A tyrosine on the target, lying between the two helices of the binder and touched by both, is the landmark of this site. The target is the flagellar secretion chaperone FliS from Oceanospirillales, and the binder is an 88-residue minibinder.

Target sequence: MSTTPTDLYKSVEQDNEIPPHERVRMLLNTAITKLERAQQAHKEGDVVGRGELMGDVVTIIGFLQAALDKDQGGEIADNLDALYDYMTRRLGAFYLDQSLDSLVEVGKLLEDMREAWDGVAEQMKDQ

Starting binder: MSKKKQRKKLEVLKKVLEKAFKKVQQNKEFFEEVLDELIEKIEESDDEDDEQLKEEIEELIENLKYLEKEIKTLKEIIKEIEKLLEEQ

Modelled complex:
């Protein structure tokens, strides 16, 4: 039914016309959308749908971490990697505490990441 | 496009996919630990309070199977890329 995160990443990487920063933004948008749908699925009692969407988000986070250039990115790349790890742990905490707050928090973090990334893309243009 | 540029693109893709494979596997291992904690919780709880917890355990088990399929897909793609690189 839905496109898997691996299929999404493969598709995005094969398109030579998509710049690297746009690929990250596309992955972030997909994760944000799937997590919003997972929150709605949880409210509807759709445990299976919520779980599948959360699994997709976990995989996308893994691809975002894999795409980090820690050799050139230094402290910023290390901080982003740690933030992605935190998101995964918060998604795991959802299973332990059944709290919508865990999903909401990760969603807000992903949105903050997208906004920060947009700011980086803006600064890559001439001032 | 030269064969050398095509080869380089495949090598970069392979490295990213290998890192993703390691990360997805690490995430799966973490959720296996979460599953162990849920099972311990249900063993200490009343059955009536446990129905929602049992459903979550079942879904986490299915999620772990899904992650395993993603890992297998990544392995297959990496092997396909390795084969292409050897044929060059």
């Amino acid at each position: 039914m839905s496109t898997t995160p691996t299929d999404l990443y493969k598709s995005v990487e094969q398109d030579n016309e998509i710049p690297p920063h746009e690929r990250v933004r596309m992955l972030l948008n997909t994760a944000i959308t799937k997590l919003e749908r997972a929150q709605q699925a949880h409210k509807e009692g759709d445990v299976v749908g919520r779980g599948e969407l959360m699994g997709d988000v976990v995989t996308i986070i893994g691809f975002l971490q894999a795409a980090l250039d820690k050799d050139q990115g230094g402290e910023i790349a290390d901080n982003l990697d740690a933030l992605y790890d935190y998101m995964t742990r918060r998604l795991g905490a959802f299973y332990l505490d059944q709290s919508l707050d865990s999903l909401v928090e990760v969603g807000k973090l992903l949105e903050d990441m997208r906004e920060a990334w947009d700011g980086v893309a803006e600064q890559m243009k001439d001032q | 496009m030269s064969k050398k540029k095509q080869r380089k693109k495949l090598e970069v893709l392979k490295k990213v996919l290998e890192k993703a494979f390691k990360k997805v596997q690490q995430n799966k291992e973490f959720f296996e630990e979460v599953l162990d904690e849920l099972i311990e919780k249900i063993e200490e709880s009343d059955d009536e309070d446990d129905e929602q917890l049992k459903e979550e355990i079942e879904e986490l088990i299915e999620n772990l199977k899904y992650l395993e399929k993603e890992i297998k897909t990544l392995k297959e793609i990496i092997k396909e890329i390795e084969k292409l690189l050897e044929e060059q």

All structures and binding outcomes here are computed, and none is measured.

That tyrosine is target Tyr95. Binder Phe31 and Leu38 lean on it from helix 1, while helix 2 supplies Leu60 and a hydrogen bond from Asn63. The site also takes in target Leu96 next door, a patch around Val47 and Arg50, and another formed by Tyr9, Phe63 and Ala66. Each mutant carries one binder mutation and is compared with the reference, the best design so far.

## Mutant 1: Glu59→Met

Relative to the starting reference, Glu59→Met weakens the predicted association. On helix 2, both side chains lie against target Val47, Val48 and Gly51, so methionine finds no new partner. The lost negative charge may matter with target Arg50 nearby, though the contacts alone do not show it.

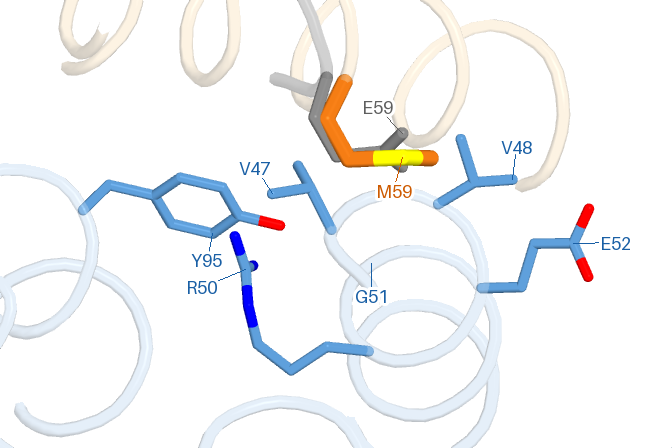
Binder Glu59→Met, with the old side chain in gray, the new one in orange and target residues, including Val47, Val48, Arg50 and Gly51, in blue. Here and below, any dashes link polar atoms that lie close in one sampled model; a bond that most other predictions lack is treated as absent in the text.

## Mutant 2: Lys19→Thr

The computed consequence of Lys19→Thr is weaker binding. The lysine, on helix 1, rests on target Ala66 and hydrogen-bonds to its backbone. Threonine still touches Ala66 but loses the bond, probably because it is too short. A hydrogen bond gained between binder Glu59 and target Tyr95 does not compensate.

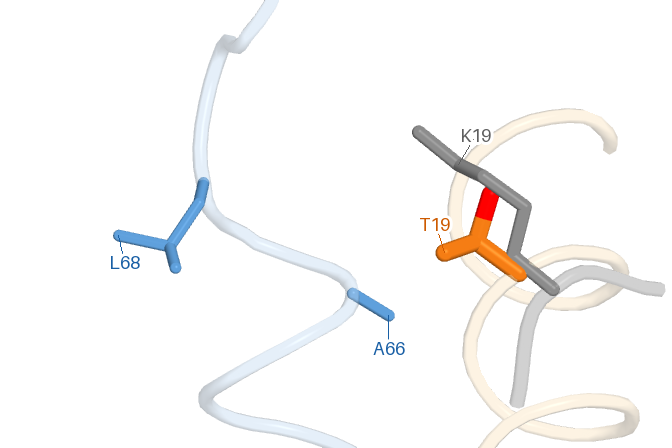
Binder Lys19→Thr beside target Ala66 and Leu68.

## Mutant 3: Gln52→Arg

For Gln52→Arg, the prediction is essentially no change in affinity. This helix 2 position exchanges a hydrogen bond to target Gln98 for simple packing against it. Elsewhere, binder Glu59 gains hydrogen bonds and binder Tyr66 loses its bond to target Asp56. The changes may roughly cancel, and the reference keeps its glutamine.

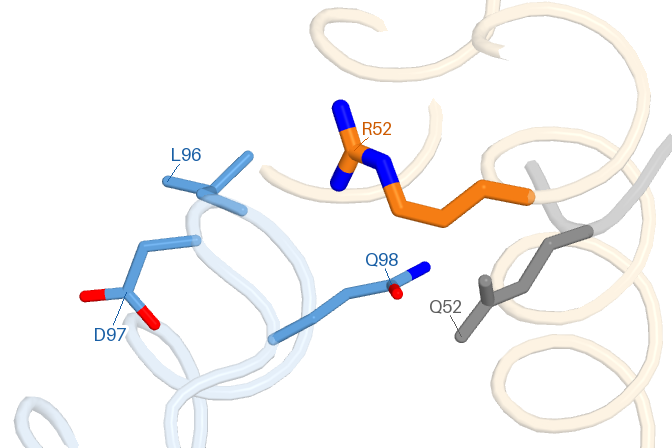
Binder Gln52→Arg with target Leu96, Asp97 and Gln98.

## Mutant 4: Glu59→Lys

Compared with the reference, Glu59→Lys produces looser modelled binding. Lysine stays on target Val47 but gives up Val48 and Gly51. It also brings a positive charge into the neighborhood of target Arg50, which plausibly adds to the cost of poorer packing.

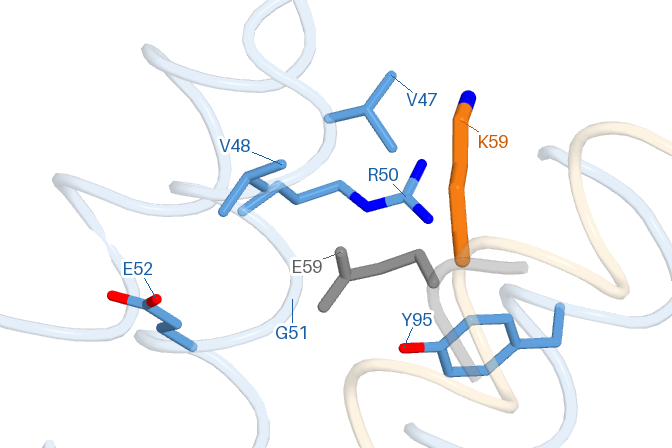
Binder Glu59→Lys near target Val47, Val48, Arg50 and Gly51.

## Mutant 5: Ala20→Val

Predicted affinity after Ala20→Val stands below that of the reference. Either residue sits on target Phe63 from helix 1, but with valine present, binder Leu74 on helix 2 loses contact with that same residue. The branched side chain seems to need more room than this shared surface allows.

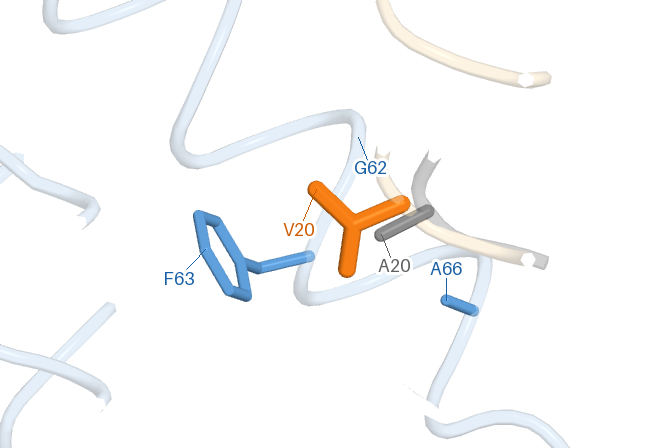
Binder Ala20→Val with target Gly62, Phe63 and Ala66.

## Mutant 6: Leu38→Tyr

Leu38→Tyr is predicted to weaken the association. Like the leucine on helix 1, tyrosine lies against target Tyr95 and Leu96, so its larger ring buys no new partner. Binder Tyr66 loses its hydrogen bond to target Asp56, and binder Lys23 switches its salt bridge from target Asp85 to Asp81. The extra bulk may shift how the binder sits.

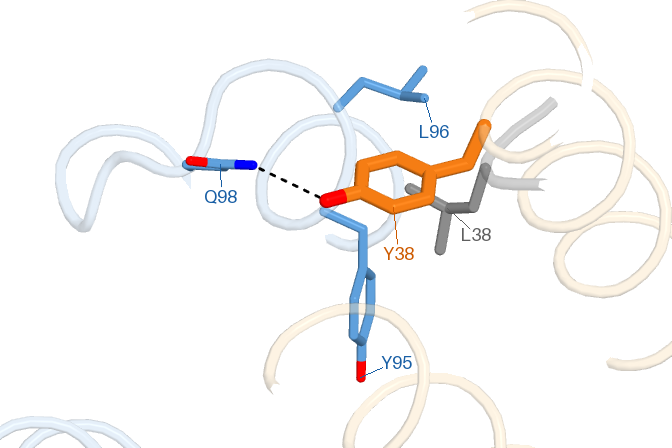
Binder Leu38→Tyr beside target Tyr95, Leu96 and Gln98.

## Mutant 7: Lys41→Arg

The modelled consequence of Lys41→Arg is much stronger binding. Lysine, on helix 1, hydrogen-bonds to the backbone of target Leu96. Arginine keeps that bond and also lies against Leu96, a combination that suits its broad, flat guanidinium group.

Other contacts move too. Binder Lys9 trades a hydrogen bond to target Asn16 for a salt bridge with Glu17, binder Glu58 reaches target Val47, and binder Glu59 hydrogen-bonds to target Tyr95, while binder Leu13 and Leu17 lose some packing. The gain may therefore be partly indirect. This mutant becomes the reference, and Arg41 is carried forward.

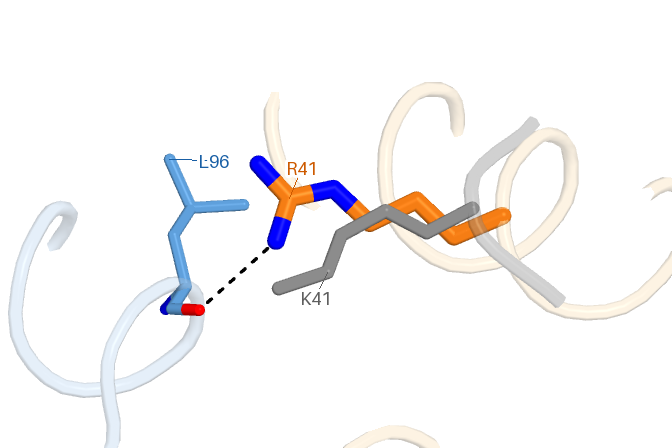
Binder Lys41→Arg next to target Leu96.

## Mutant 8: Glu59→Gln

For Glu59→Gln, the predicted outcome is a large loss of affinity. In the current reference, the glutamate nestles against target Arg50, Gly51 and Tyr95, with a salt bridge to Arg50 and a hydrogen bond to Tyr95. Glutamine makes neither bond and settles on target Val47 and Val48. Since the two side chains are nearly the same size, charge is the likely difference.

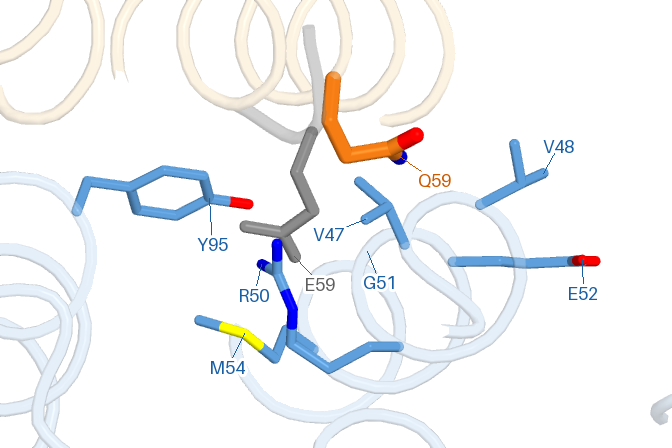
Binder Glu59→Gln among target Val47, Val48, Arg50, Gly51 and Tyr95.

## Mutant 9: Glu59→His

Glu59→His produces far looser computed binding than the reference. Histidine touches target Val47 and hydrogen-bonds to Arg50, but the salt bridge and the contacts with Gly51 and Tyr95 are gone. A hydrogen bond from a mostly neutral ring appears to be a poor substitute for the carboxylate.

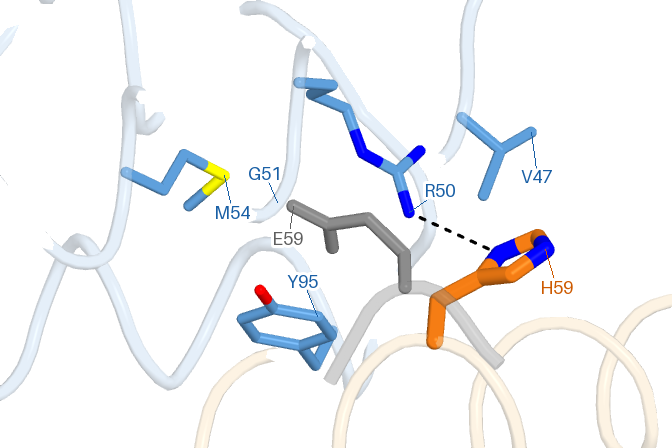
Binder Glu59→His with target Val47, Arg50, Gly51 and Tyr95.

## Mutant 10: Lys69→Trp

Expected affinity after Lys69→Trp falls far below that of the reference. The lysine, on helix 2, has no lasting partner on the target, whereas tryptophan reaches Thr4 near the target's N-terminus. Meanwhile, binder Glu70 ends up close to target Asp56, acid against acid, and binder Lys9 loses its salt bridge. These changes may outweigh what the ring gains.

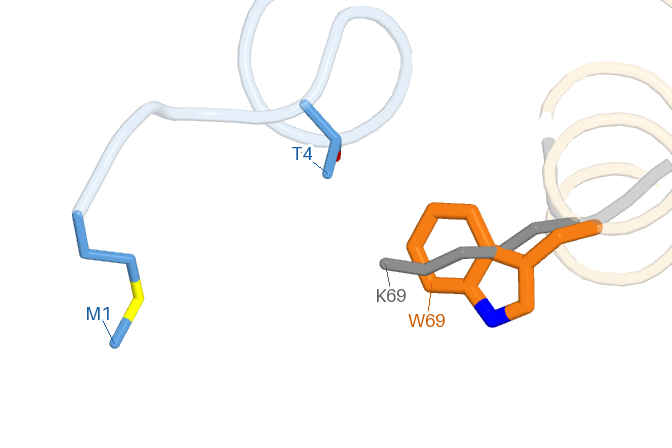
Binder Lys69→Trp near target Met1 and Thr4.

## Mutant 11: Asn27→Arg

Relative to the reference, Asn27→Arg greatly weakens the predicted association. The asparagine, on helix 1, fits against target Val58 and Thr88 in the middle of the interface. The mutant cannot be placed reliably on the target, so there are no new contacts to read. A long, charged side chain may simply not fit here.

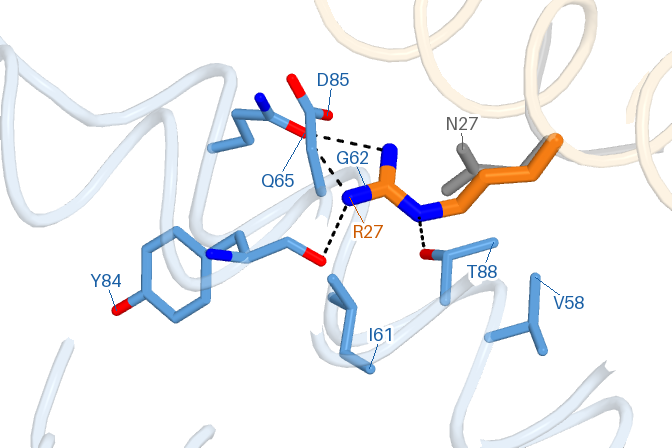
Binder Asn27→Arg with target residues including Val58, Asp85 and Thr88.

## Mutant 12: Lys19→Met

The predicted effect of Lys19→Met is weaker binding. Methionine has much of lysine's length and keeps the packing against target Ala66, but its side chain cannot donate the hydrogen bond to the backbone. Taken with the threonine result, this suggests that the amino group matters as well as reach.

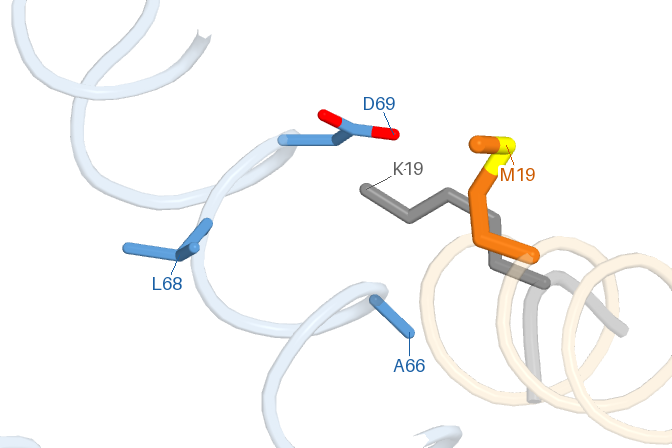
Binder Lys19→Met beside target Ala66, Leu68 and Asp69.

## Mutant 13: Glu62→Asp

With Glu62→Asp, the prediction is a large drop in affinity. The glutamate, on helix 2, lies across target Val48 and Gly51, although its charge is close to that of target Glu52. Aspartate, one methylene shorter, holds no persistent contact with the target, and binder Glu58 comes off target Val47. Keeping the charge while losing the packing looks like a poor exchange.

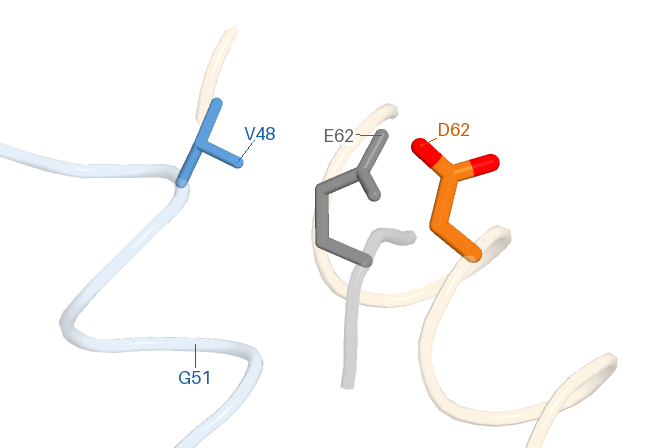
Binder Glu62→Asp with target Val48 and Gly51.

## Mutant 14: Leu38→Tyr

Leu38→Tyr, now in the presence of Arg41, produces much looser modelled binding than the reference. Tyrosine retains leucine's packing against target Tyr95 and Leu96 and adds hydrogen bonds to their backbones. Along helix 1, however, binder Phe31 leaves target Thr88, binder Leu13 leaves target Tyr9, and binder Lys9 loses its salt bridge. Again, the ring seems to be accommodated at the expense of contacts elsewhere.

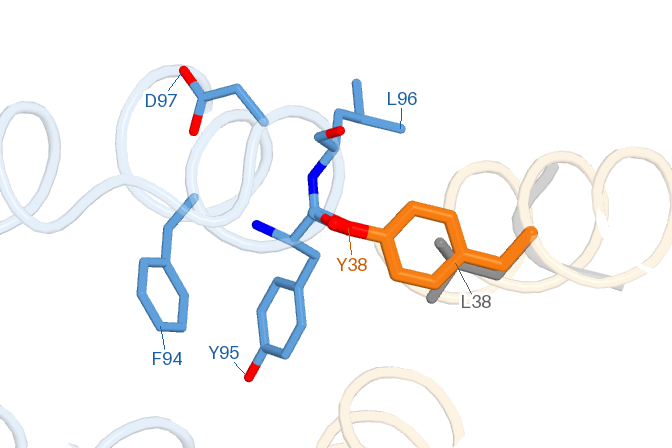
Binder Leu38→Tyr alongside target Phe94, Tyr95, Leu96 and Asp97.

## Mutant 15: Glu70→Gln

Computed affinity after Glu70→Gln stands far below that of the reference. The glutamate, on helix 2, rests against target Thr59. Glutamine does too, and adds hydrogen bonds to Thr59 and Asp56, so the local contacts do not explain the result. Packing lost at target Val47, Val48 and Thr88 may contribute.

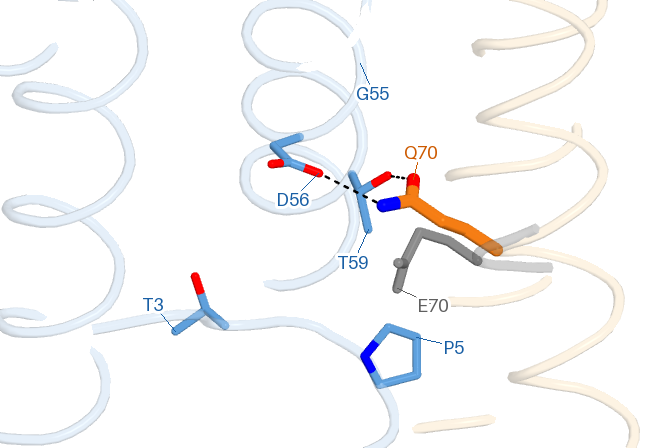
Binder Glu70→Gln near target Gly55, Asp56 and Thr59.

## Mutant 16: Glu62→Ala

Relative to the reference, Glu62→Ala strengthens the predicted association. Alanine preserves the contact with target Val48 and Gly51 and removes the negative charge beside target Glu52. This would also account for aspartate, which does the opposite on both counts. On helix 1, binder Leu10 and Leu17 pick up target Glu13 and Tyr9, respectively. Ala62 joins Arg41 in the new reference.

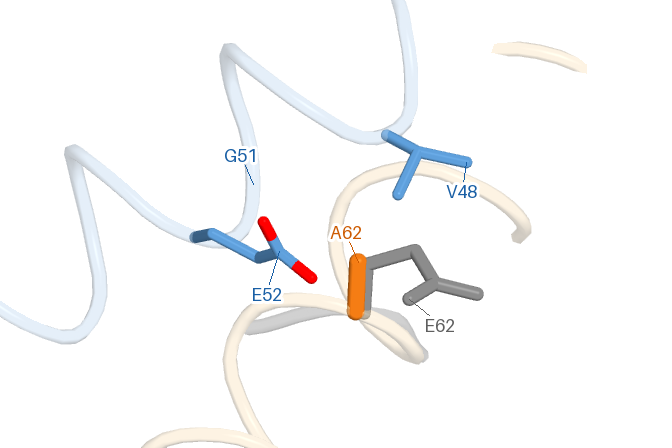
Binder Glu62→Ala with target Val48, Gly51 and Glu52.

## Mutant 17: Glu70→Asp

The expected consequence of Glu70→Asp is weaker binding. Aspartate keeps the contact with target Thr59 and adds a hydrogen bond to it, but its carboxylate sits close to target Asp56. Binder Val16 and Leu17 also come off target Tyr9. Repulsion may play a part, yet it cannot explain the preference for glutamate on its own, since neutral glutamine also fares poorly.

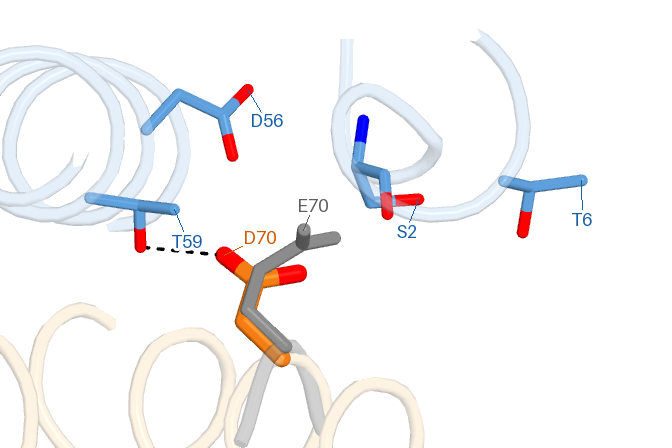
Binder Glu70→Asp with target Thr6, Asp56 and Thr59.

## Mutant 18: Ala20→Lys

For Ala20→Lys, the predicted outcome is a large loss of affinity. Alanine touches only target Phe63, while lysine extends to Tyr9 and Gly62 as well and hydrogen-bonds to the Thr59 backbone. Binder Val16 loses target Tyr9, and binder Leu17 loses Phe63. As with valine, a larger residue seems to displace its neighbors, and here it also brings charge into an aromatic patch.

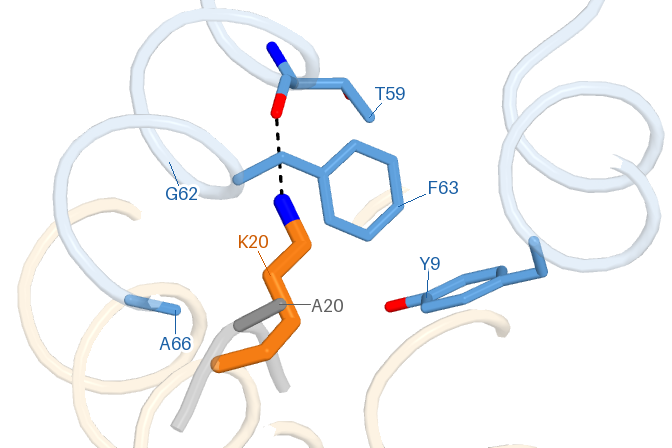
Binder Ala20→Lys among target Tyr9, Thr59, Gly62 and Phe63.

## The final design

The best design carries Lys41→Arg and Glu62→Ala. It is predicted to bind far better than the starting binder, and its interface is modelled with confidence.

Final binder: MSKKKQRKKLEVLKKVLEKAFKKVQQNKEFFEEVLDELIERIEESDDEDDEQLKEEIEELIANLKYLEKEIKTLKEIIKEIEKLLEEQ

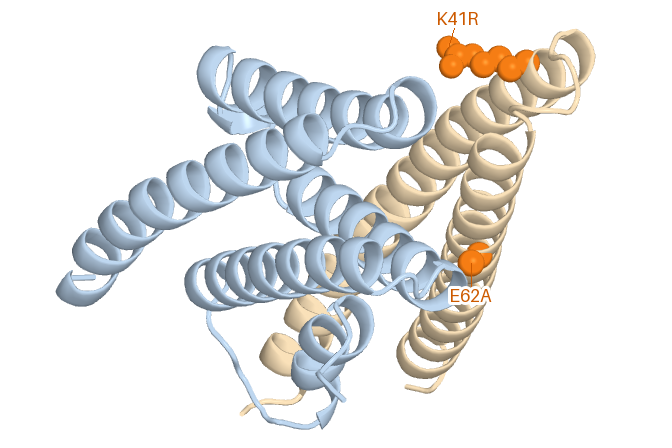
The whole final complex, with the target in pale blue, the binder in pale orange and the side chains of binder Arg41 and Ala62 as orange spheres.

## What this target wants

The predictions favor two helices laid along a largely nonpolar strip. Binder Phe30, Phe31, Val34, Leu38 and Leu60 cover the target surface from Thr88 to Leu96, with Asn63 hydrogen-bonded to target Tyr95. Binder Leu13, Val16, Leu17, Ala20 and Leu74 cover target Tyr9 and Phe63. Most of these positions are never mutated, so their roles are inferred from the structures.

Around that strip, the favored binder has arginine at 41 to bond to and lie against target Leu96, glutamate at 59 to pair with target Arg50, and a small, neutral alanine at 62 over target Val48 and Gly51. It keeps lysine at 19, although the backbone hydrogen bond is absent from the final model, and glutamate at 70, for reasons that remain unclear. Position 52 accepts glutamine or arginine.

The predictions argue against larger side chains at binder positions 20, 27 and 38, tryptophan at 69, an acid at 62 and removal of the acid at 59. They also favor judging a mutation by the whole interface: Tyr38, Gln70 and Lys20 can each add hydrogen bonds, yet each comes with lost packing elsewhere and much weaker predicted binding.